# Designing a minibinder against a Bifidobacterium protein-tyrosine-phosphatase

The binder covered a mostly helical surface of a Bifidobacterium protein-tyrosine-phosphatase, where a nonpolar patch of glycine, leucine and proline lay beside a tryptophan flanked by glutamates. All structures and outcomes here were computed rather than measured, with each change judged by how a structure-predicting model rated the interface.

Target sequence: MFSMRILFVCTGNVSRSAMAELLAPHFFSDDSLEFASAGTRGLHDHAISRDAADLMRRDRIDGAAIAAFRSRRITPSIASGADLILCFEERQRGDIVVESPLVARRTFLITDFANLCEAAKREGWIEGANVEERIGSVIDNAGLLRPQLPEAEDVADPQGRGMAAFVEAHNTIVRLFKRLAAALA

Starting binder, 70 residues: MDIEEFKEIIKGLSPSQQERAEAIFERLLEDGDAAEALQELAKILPQEIVRKISRFFFHLVKKGLIKNNS

Computed backbone of the complex, before any changes:
């Protein structure tokens, strides 16, 4: 029974957000978390890109899960159904908020959200008995944490830039998930 | 409401900054939102002072004395 849905959003939903959806269960094992993904200009029903799939296999992600992944375009219904939306570029966050203003307070650039979680931990402001409640406390206090934070950086789009770019995006996502898991523990 | 504690946080600032900050805090106490007030303060105050106010507002929110809906 899931109590919190986390939606990862990039542009095409075949690289960054797809890898994030597949990786997240291995960093956040709480059964009450559900992970999903979409794209702001998401391709309809495409497989994960080949280079991303290769990296998922290297991470020992279940081959059936990789093969079953299908891309989609974000809609207002998909956005409204998410309890937390994590984007890979500020442009994506802006596009989501313009189309779905009611999700604005729970939509973040993923690097910004990692910074927020770490700031909340430093201040001693993270509360809750489980990871869902702790995430909720960070979301609730984001506006009060903002003045402590530097501007956050995009996670660059690896599409069309070769395996080295996919490796860089992958390693960045893994580091972000390690940061998030540590801050929210 | 602890207006005196707020005044202590800002007392080293220019008279103009103090007056503007007090006005923002008074509006917050009446019917404002903590994150919005903090955003306004960040435009006129040094970051170090805004961090102190952020911690103060957090405690007021936890005590139920001000709102944080943003």
């Amino acid at each position: 029974m899931f109590s919190m849905r986390i939606l990862f959003v990039c542009t095409g939903n075949v690289s960054r957000s797809a890898m994030a959806e597949l990786l997240a269960p291995h960093f956040f094992s709480d059964d009450s978390l559900e992970f999903a993904s979409a794209g702001t200009r998401g391709l309809h029903d495409h497989a994960i890109s080949r280079d991303a799939a290769d990296l998922m296999r290297r991470d020992r992600i279940d081959g059936a899960a990789i093969a079953a992944f299908r891309s989609r375009r974000i809609t207002p219904s998909i956005a409204s159904g998410a309890d937390l939306i994590l984007c890979f570029e500020e442009r994506q966050r802006g596009d989501i908020v313009v189309e779905s203003p009611l999700v604005a307070r729970r939509t973040f650039l993923i690097t910004d959200f990692a910074n927020l979680c770490e700031a909340a931990k430093r201040e001693g402001w993270i509360e809750g008995a489980n990871v869902e409640e702790r995430i909720g406390s960070v979301i609730d206090n984001a506006g009060l944490l903002r003045p402590q934070l530097p501007e956050a950086e995009d996670v660059a789009d690896p599409q069309g830039r070769g395996m080295a770019a996919f490796v860089e995006a992958h390693n960045t996502i893994v580091r972000l998930f390690k940061r998030l898991a540590a801050a929210l523990a | 409401m602890d207006i005196e504690e707020f005044k202590e946080i800002i007392k080293g600032l220019s008279p103009s900054q103090q007056e503007r900050a007090e006005a923002i805090f008074e509006r917050l106490l009446e019917d404002g939102d903590a994150a919005e007030a903090l955003q306004e303060l960040a435009k006129i105050l040094p970051q170090e002072i805004v961090r102190k106010i952020s911690r103060f507002f957090f405690h007021l929110v936890k005590k139920g004395l001000i709102k944080n809906n943003s």

The binder's third helix lay against target Gly143, Leu144 and Pro147. Its fourth helix shared that patch and reached target Glu123, Trp125 and Glu127, while the following loop met target Asp140. Each trial was made on the best design so far, called the working design, and compared with it.

## The fourth helix along Trp125, Leu144 and Pro147 of the target

Trial 1 combined Ser54Lys and Phe58Arg. Ser54 had hydrogen-bonded to the backbone of target Leu144, and Phe58 had rested against target Trp125, Asn141 and Leu144. By the model, the variant was less likely to bind. Lys54 and Arg58 formed salt bridges with target Glu123 and Glu127 respectively, but binder Arg51 and Asn68 lost packing. A long side chain at 54 may have disturbed the helix's fit.

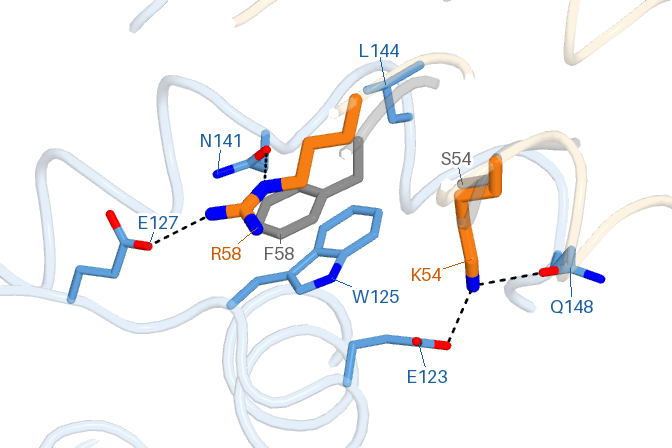
Ser54Lys and Phe58Arg near target Glu123, Trp125, Glu127 and Leu144, with old side chains in gray, new ones in orange and target residues in blue. Here and below, any dashes link polar atoms that lie close in one sampled model; some don't hold up in repeat predictions, and the text doesn't count them.

Trial 2 paired Val50Tyr, at a residue that grazed target Pro147, with Ser54Val, which removed the hydroxyl bonded to target Leu144. Binding became far less likely in the model. The binder could not be placed reliably, so crowding by the larger side chains was only a guess.

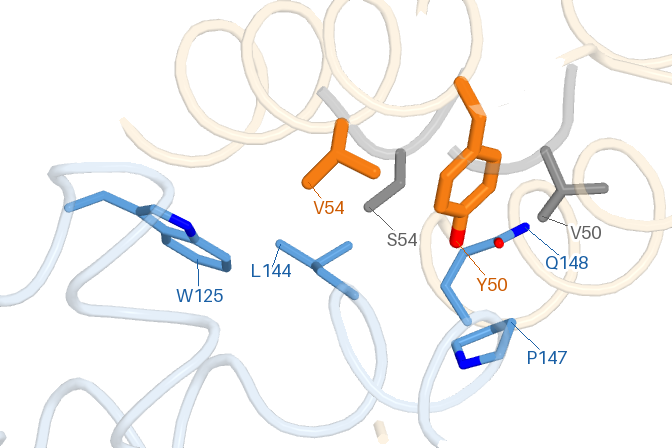
Val50Tyr and Ser54Val beside target Trp125, Leu144, Pro147 and Gln148.

Trial 3 made Gln47Trp and Val61Asn. Gln47 had hydrogen-bonded to the backbone of target Pro147, while Val61 had no lasting partner. The model found binding about as likely as before. Neither new residue held a contact, suggesting that the glutamine's bond was dispensable.

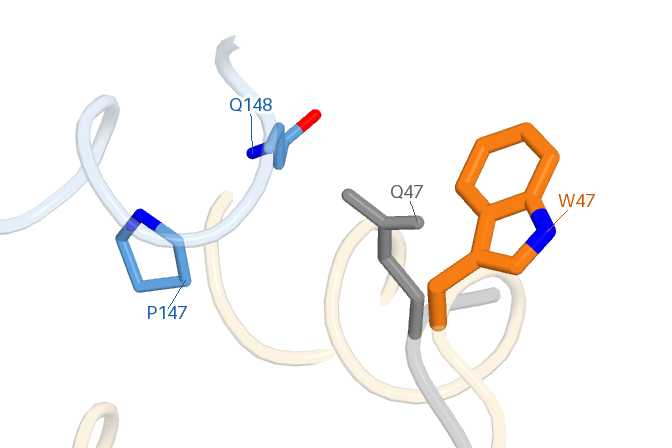
Gln47Trp near target Pro147 and Gln148.

Trial 4 changed the same residues through Gln47Asp and Val61Leu. This variant was less likely to bind, by the model. Asp47 found no stable partner, Leu61 only brushed target Asn141 and Leu144, and binder Asn68 came away from Leu144. The contacts did not settle which change was responsible.

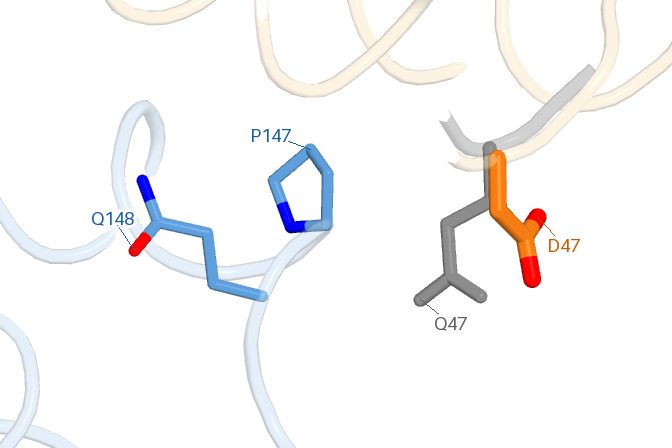
Gln47Asp near target Pro147 and Gln148.

Trial 5 joined Leu38Ala, trimming a third-helix residue that lay on target Leu144 and Pro147, with Phe58Arg, replacing the ring against target Trp125. The predicted likelihood of binding hardly moved. Ala38 kept only faint contact, but binder Ala42 and Phe57 settled onto Pro147 and Leu144 respectively, perhaps compensating. Arg58 again paired with target Glu127, which hinted that Lys54 had been the liability in trial 1.

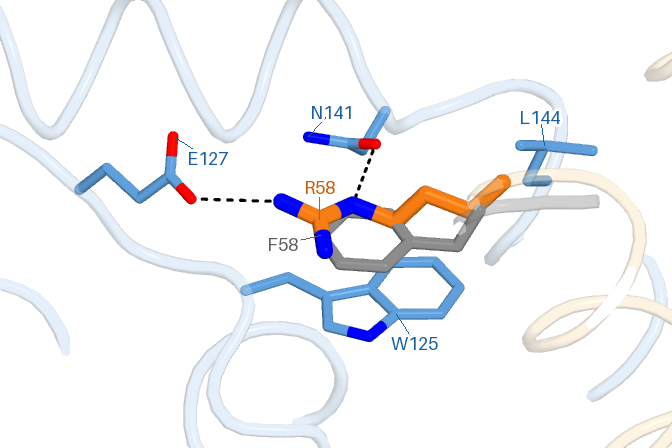
Phe58Arg among target Trp125, Glu127, Asn141 and Leu144.

In trial 6, Arg51Gln replaced a residue lying against target Gln148, and Phe58Gln removed the ring from Trp125. By the model, binding was about equally likely. Gln51 hydrogen-bonded to the backbone of target Pro147 and Gln58 to Trp125, while binder Lys62 lost its salt bridge to target Glu127. Gains and losses may have cancelled.

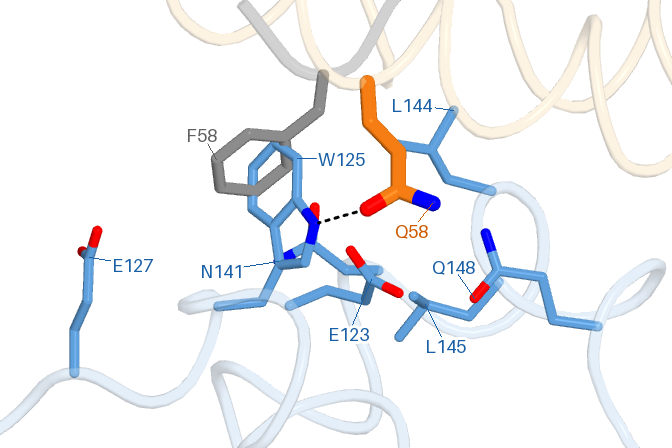
Phe58Gln with target Glu123, Trp125, Asn141 and Leu144.

## Both helices, from Gly143 to the target's glutamates

Trial 7 brought together Ala35Ser, at the third helix's contact with target Gly143, and Ser54Thr, at the hydrogen bond to target Leu144. The model made this variant far less likely to bind and gave it no dependable position. Threonine keeps a hydroxyl but branches like valine, so bulk at 54 was a plausible cause.

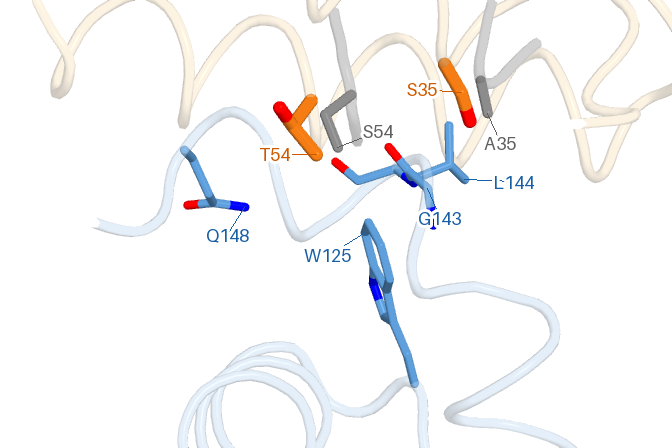
Ala35Ser and Ser54Thr near target Trp125, Gly143, Leu144 and Gln148.

Trial 8 made Arg55Val and Phe57Tyr in the fourth helix. Arg55 had formed a salt bridge with target Glu123, and Phe57 had skimmed target Leu144. Predicted binding became much less likely. No trustworthy arrangement emerged, but valine could not have supplied the lost charge pair.

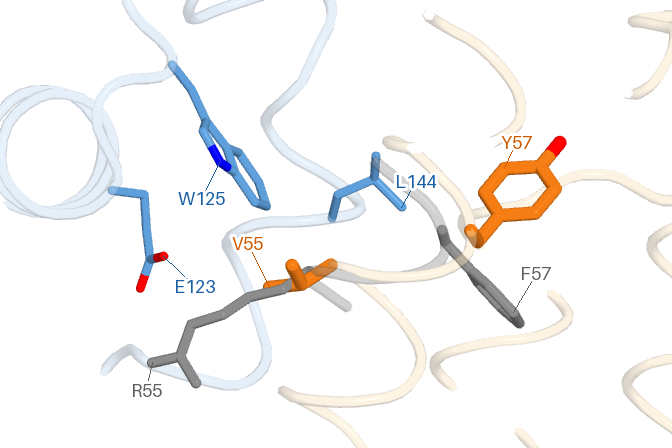
Arg55Val and Phe57Tyr, laid onto the working design's pose, with target Glu123, Trp125 and Leu144.

Trial 9 combined Leu38Val, shortening the side chain on target Leu144 and Pro147, with Arg55Ile, removing the partner of target Glu123. The variant was far less likely to bind in the model, and its placement was uncertain. Since a shorter residue at 38 had been tolerated in trial 5, suspicion fell mainly on losing Arg55.

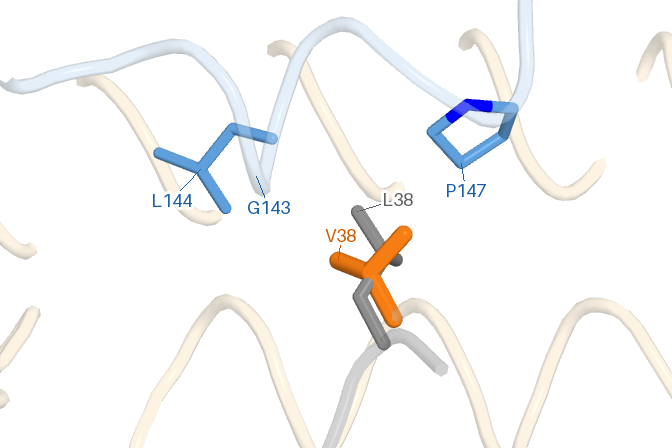
Leu38Val beside target Gly143, Leu144 and Pro147.

Trial 10 introduced Ala35Leu at the contact with target Gly143 and Lys62Asn at the salt bridge to target Glu127. By the model, binding was far less likely, with no reliable contacts to inspect. Glycine lets a neighbouring helix approach closely, so leucine may not have fitted, though the lost charge could also have mattered.

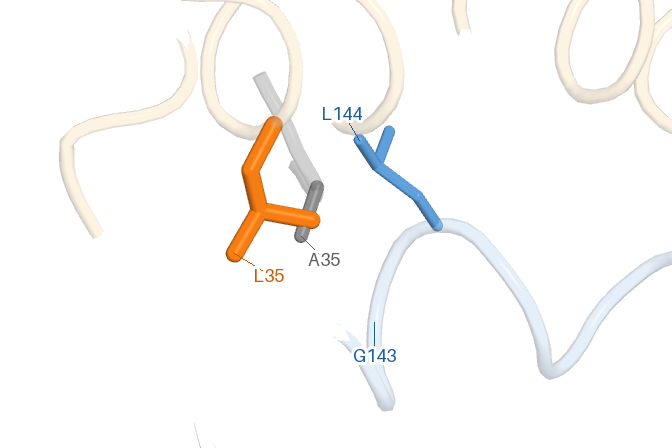
Ala35Leu opposite target Gly143 and Leu144.

Trial 11 repeated Ala35Leu, now with Leu38Lys at the contact with target Leu144 and Pro147. The model rated binding much less likely and could not settle the binder's position. Besides possible crowding at 35, a charge would have been poorly suited to this nonpolar patch.

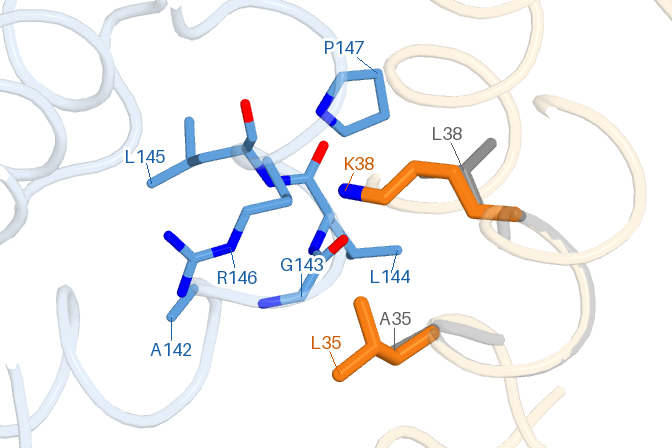
Ala35Leu and Leu38Lys, laid onto the working design's pose, with target Gly143, Leu144, Arg146 and Pro147.

Trial 12 altered the same contacts with Ala35Leu and Leu38Gly. Binding was again far less likely by the model, and the geometry remained unresolved. Glycine removes packing and tends to destabilize helices. Still, Leu35 had fared badly with three different companions, pointing to limited room opposite target Gly143.

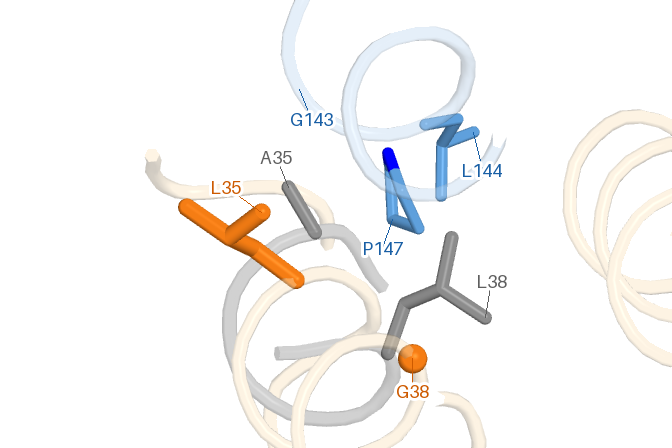
Ala35Leu and Leu38Gly near target Gly143, Leu144 and Pro147.

## The centre, around target Trp125, Gly143 and Gln148

Trial 13 combined Ser54Val and Phe58Lys, giving up the hydrogen bond to target Leu144 and the ring against target Trp125. The model judged the variant less likely to bind. Val54 pressed against target Trp125 and Gln148, and Lys58 lay along Trp125 and Leu144 while hydrogen-bonding to target Asn141. Binder Lys62 lost its salt bridge, which may have added to a cost of bulk at 54.

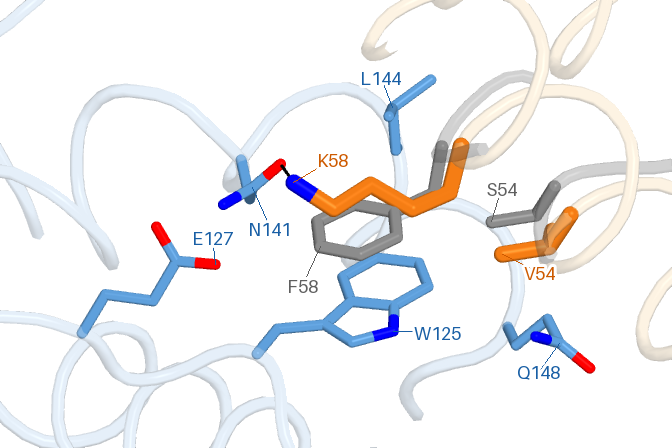
Ser54Val and Phe58Lys among target Trp125, Glu127, Asn141, Leu144 and Gln148.

Trial 14 replaced the same hydroxyl and ring through Ser54Ala and Phe58His. By the model, this variant was more likely to bind, and it became the working design. Ala54 lightly touched target Trp125, Leu144 and Gln148, His58 rested on Trp125, and binder Phe57 closed onto Leu144. Compact side chains may have let the helix seat better, although neither change was tested alone.

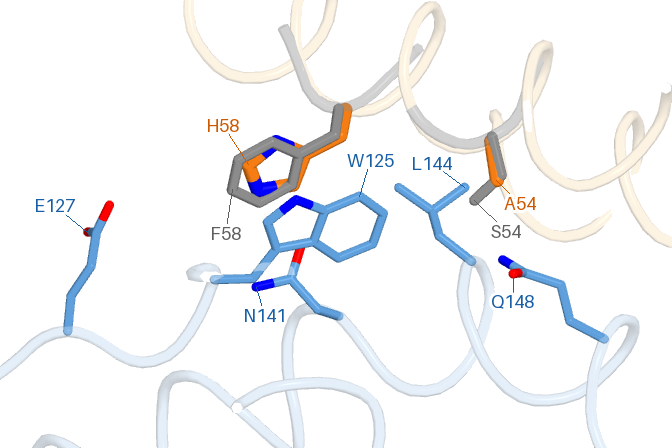
Ser54Ala and Phe58His among target Trp125, Glu127, Asn141, Leu144 and Gln148.

Trial 15 made Ala35Ser and Arg51Ala, at residues that had lain against target Gly143 and Gln148 respectively. Binding became more likely in the model, and both changes were carried forward. Ser35 stayed against Gly143, Ala51 scarcely reached Gln148, and binder Arg55 gained contact with target Trp125. Shortening residue 51 may have freed Arg55, a helical turn away. Serine's acceptance at 35 also pointed to Thr54 as the problem in trial 7.

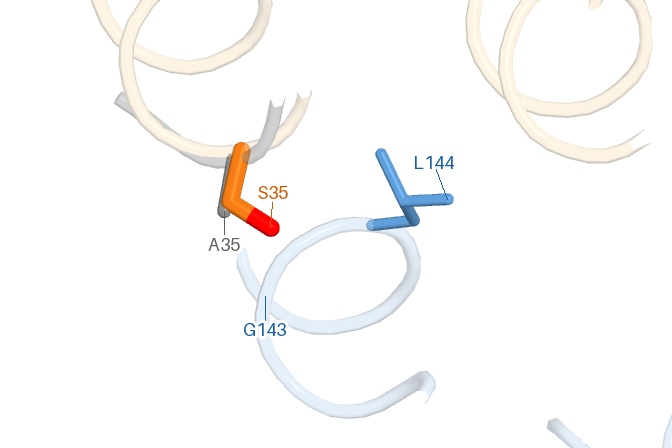
Ala35Ser opposite target Gly143 and Leu144.

## The edges, at target Pro147 and Asp140

Trial 16 tested Gln47Lys and Phe57Leu. In the working design, Gln47 hydrogen-bonded to the backbone of target Gln148, and Phe57 lay on target Leu144. The modelled likelihood of binding was essentially unchanged, and neither change was kept. Lys47 merely grazed target Pro147, while Leu57 preserved the nonpolar contact with Leu144, which apparently needed no aromatic ring.

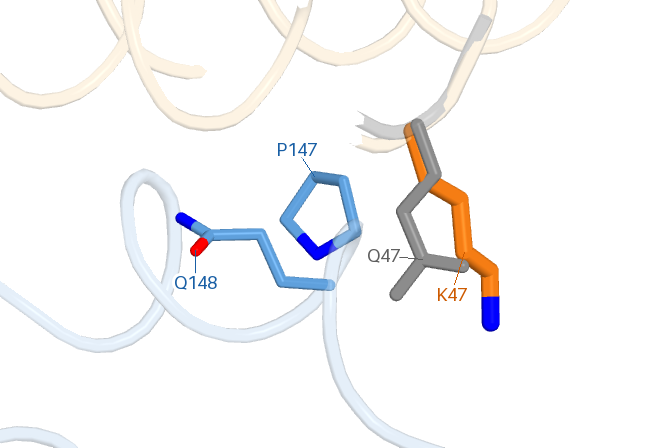
Gln47Lys near target Pro147 and Gln148.

Trial 17 paired Val50Leu, at a faint contact with target Pro147, with Asn68Arg, at the loop's hydrogen bond to the backbone of target Asp140. The variant was far less likely to bind, by the model. Yet Leu50 sat against Pro147, and Arg68 kept the backbone bond while adding packing against Asp140 and a hydrogen bond to target Asn141. Binder Arg55 lost contact with target Trp125, but the contacts did not readily explain so large a drop.

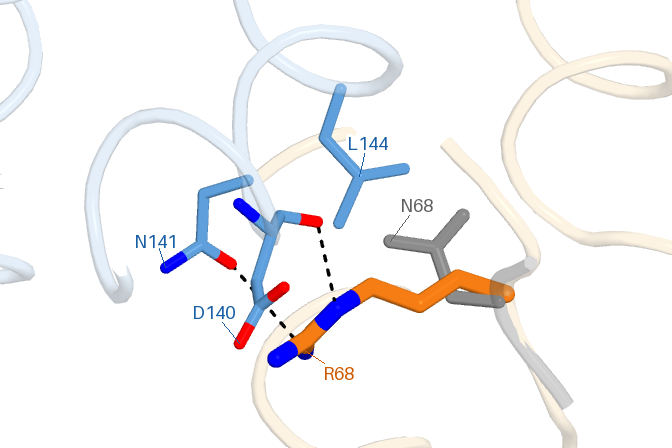
Asn68Arg beside target Asp140, Asn141 and Leu144.

## The whole interface

The best design came from trial 15 and carried Ala35Ser, Arg51Ala, Ser54Ala and Phe58His. By the model, it was far more likely to bind than the starting binder, and its interface was predicted with confidence.

Final sequence: MDIEEFKEIIKGLSPSQQERAEAIFERLLEDGDASEALQELAKILPQEIVAKIARFFHHLVKKGLIKNNS

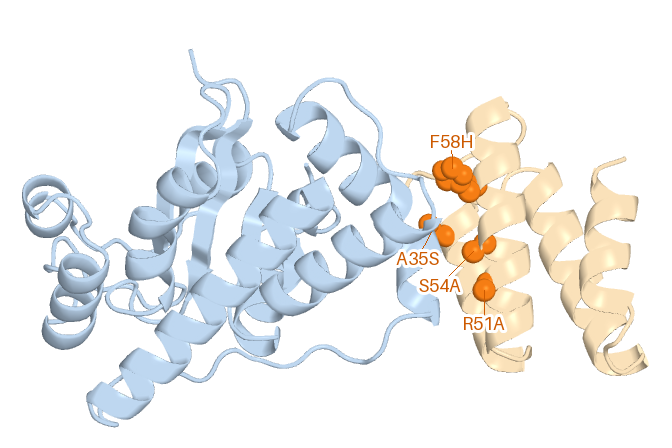
The final complex, with the target in pale blue, the binder in pale orange and side chains that differ from the start as orange spheres.

Because changes came in pairs, preferences at single positions remained inferences. The predictions favored small side chains where the binder's helices approached the target: serine or alanine at 35, opposite Gly143, and alanine at 54, near Leu144. Nonpolar residues at binder positions 38 and 57 covered the target's Leu144 and Pro147 patch. The best combination also had alanine at 51 and histidine at 58, which both packed against and hydrogen-bonded to target Trp125.

The predictions further favored keeping Arg55 opposite target Glu123 and, less clearly, Lys62 opposite Glu127 and Asn68 at Asp140. Binder position 47 was fairly tolerant, although the variant with aspartate fell behind. The features to avoid were leucine at 35, branched or long side chains at 54, valine or isoleucine at 55, and possibly larger residues at 50. Added contacts alone did not reliably make predicted binding more likely.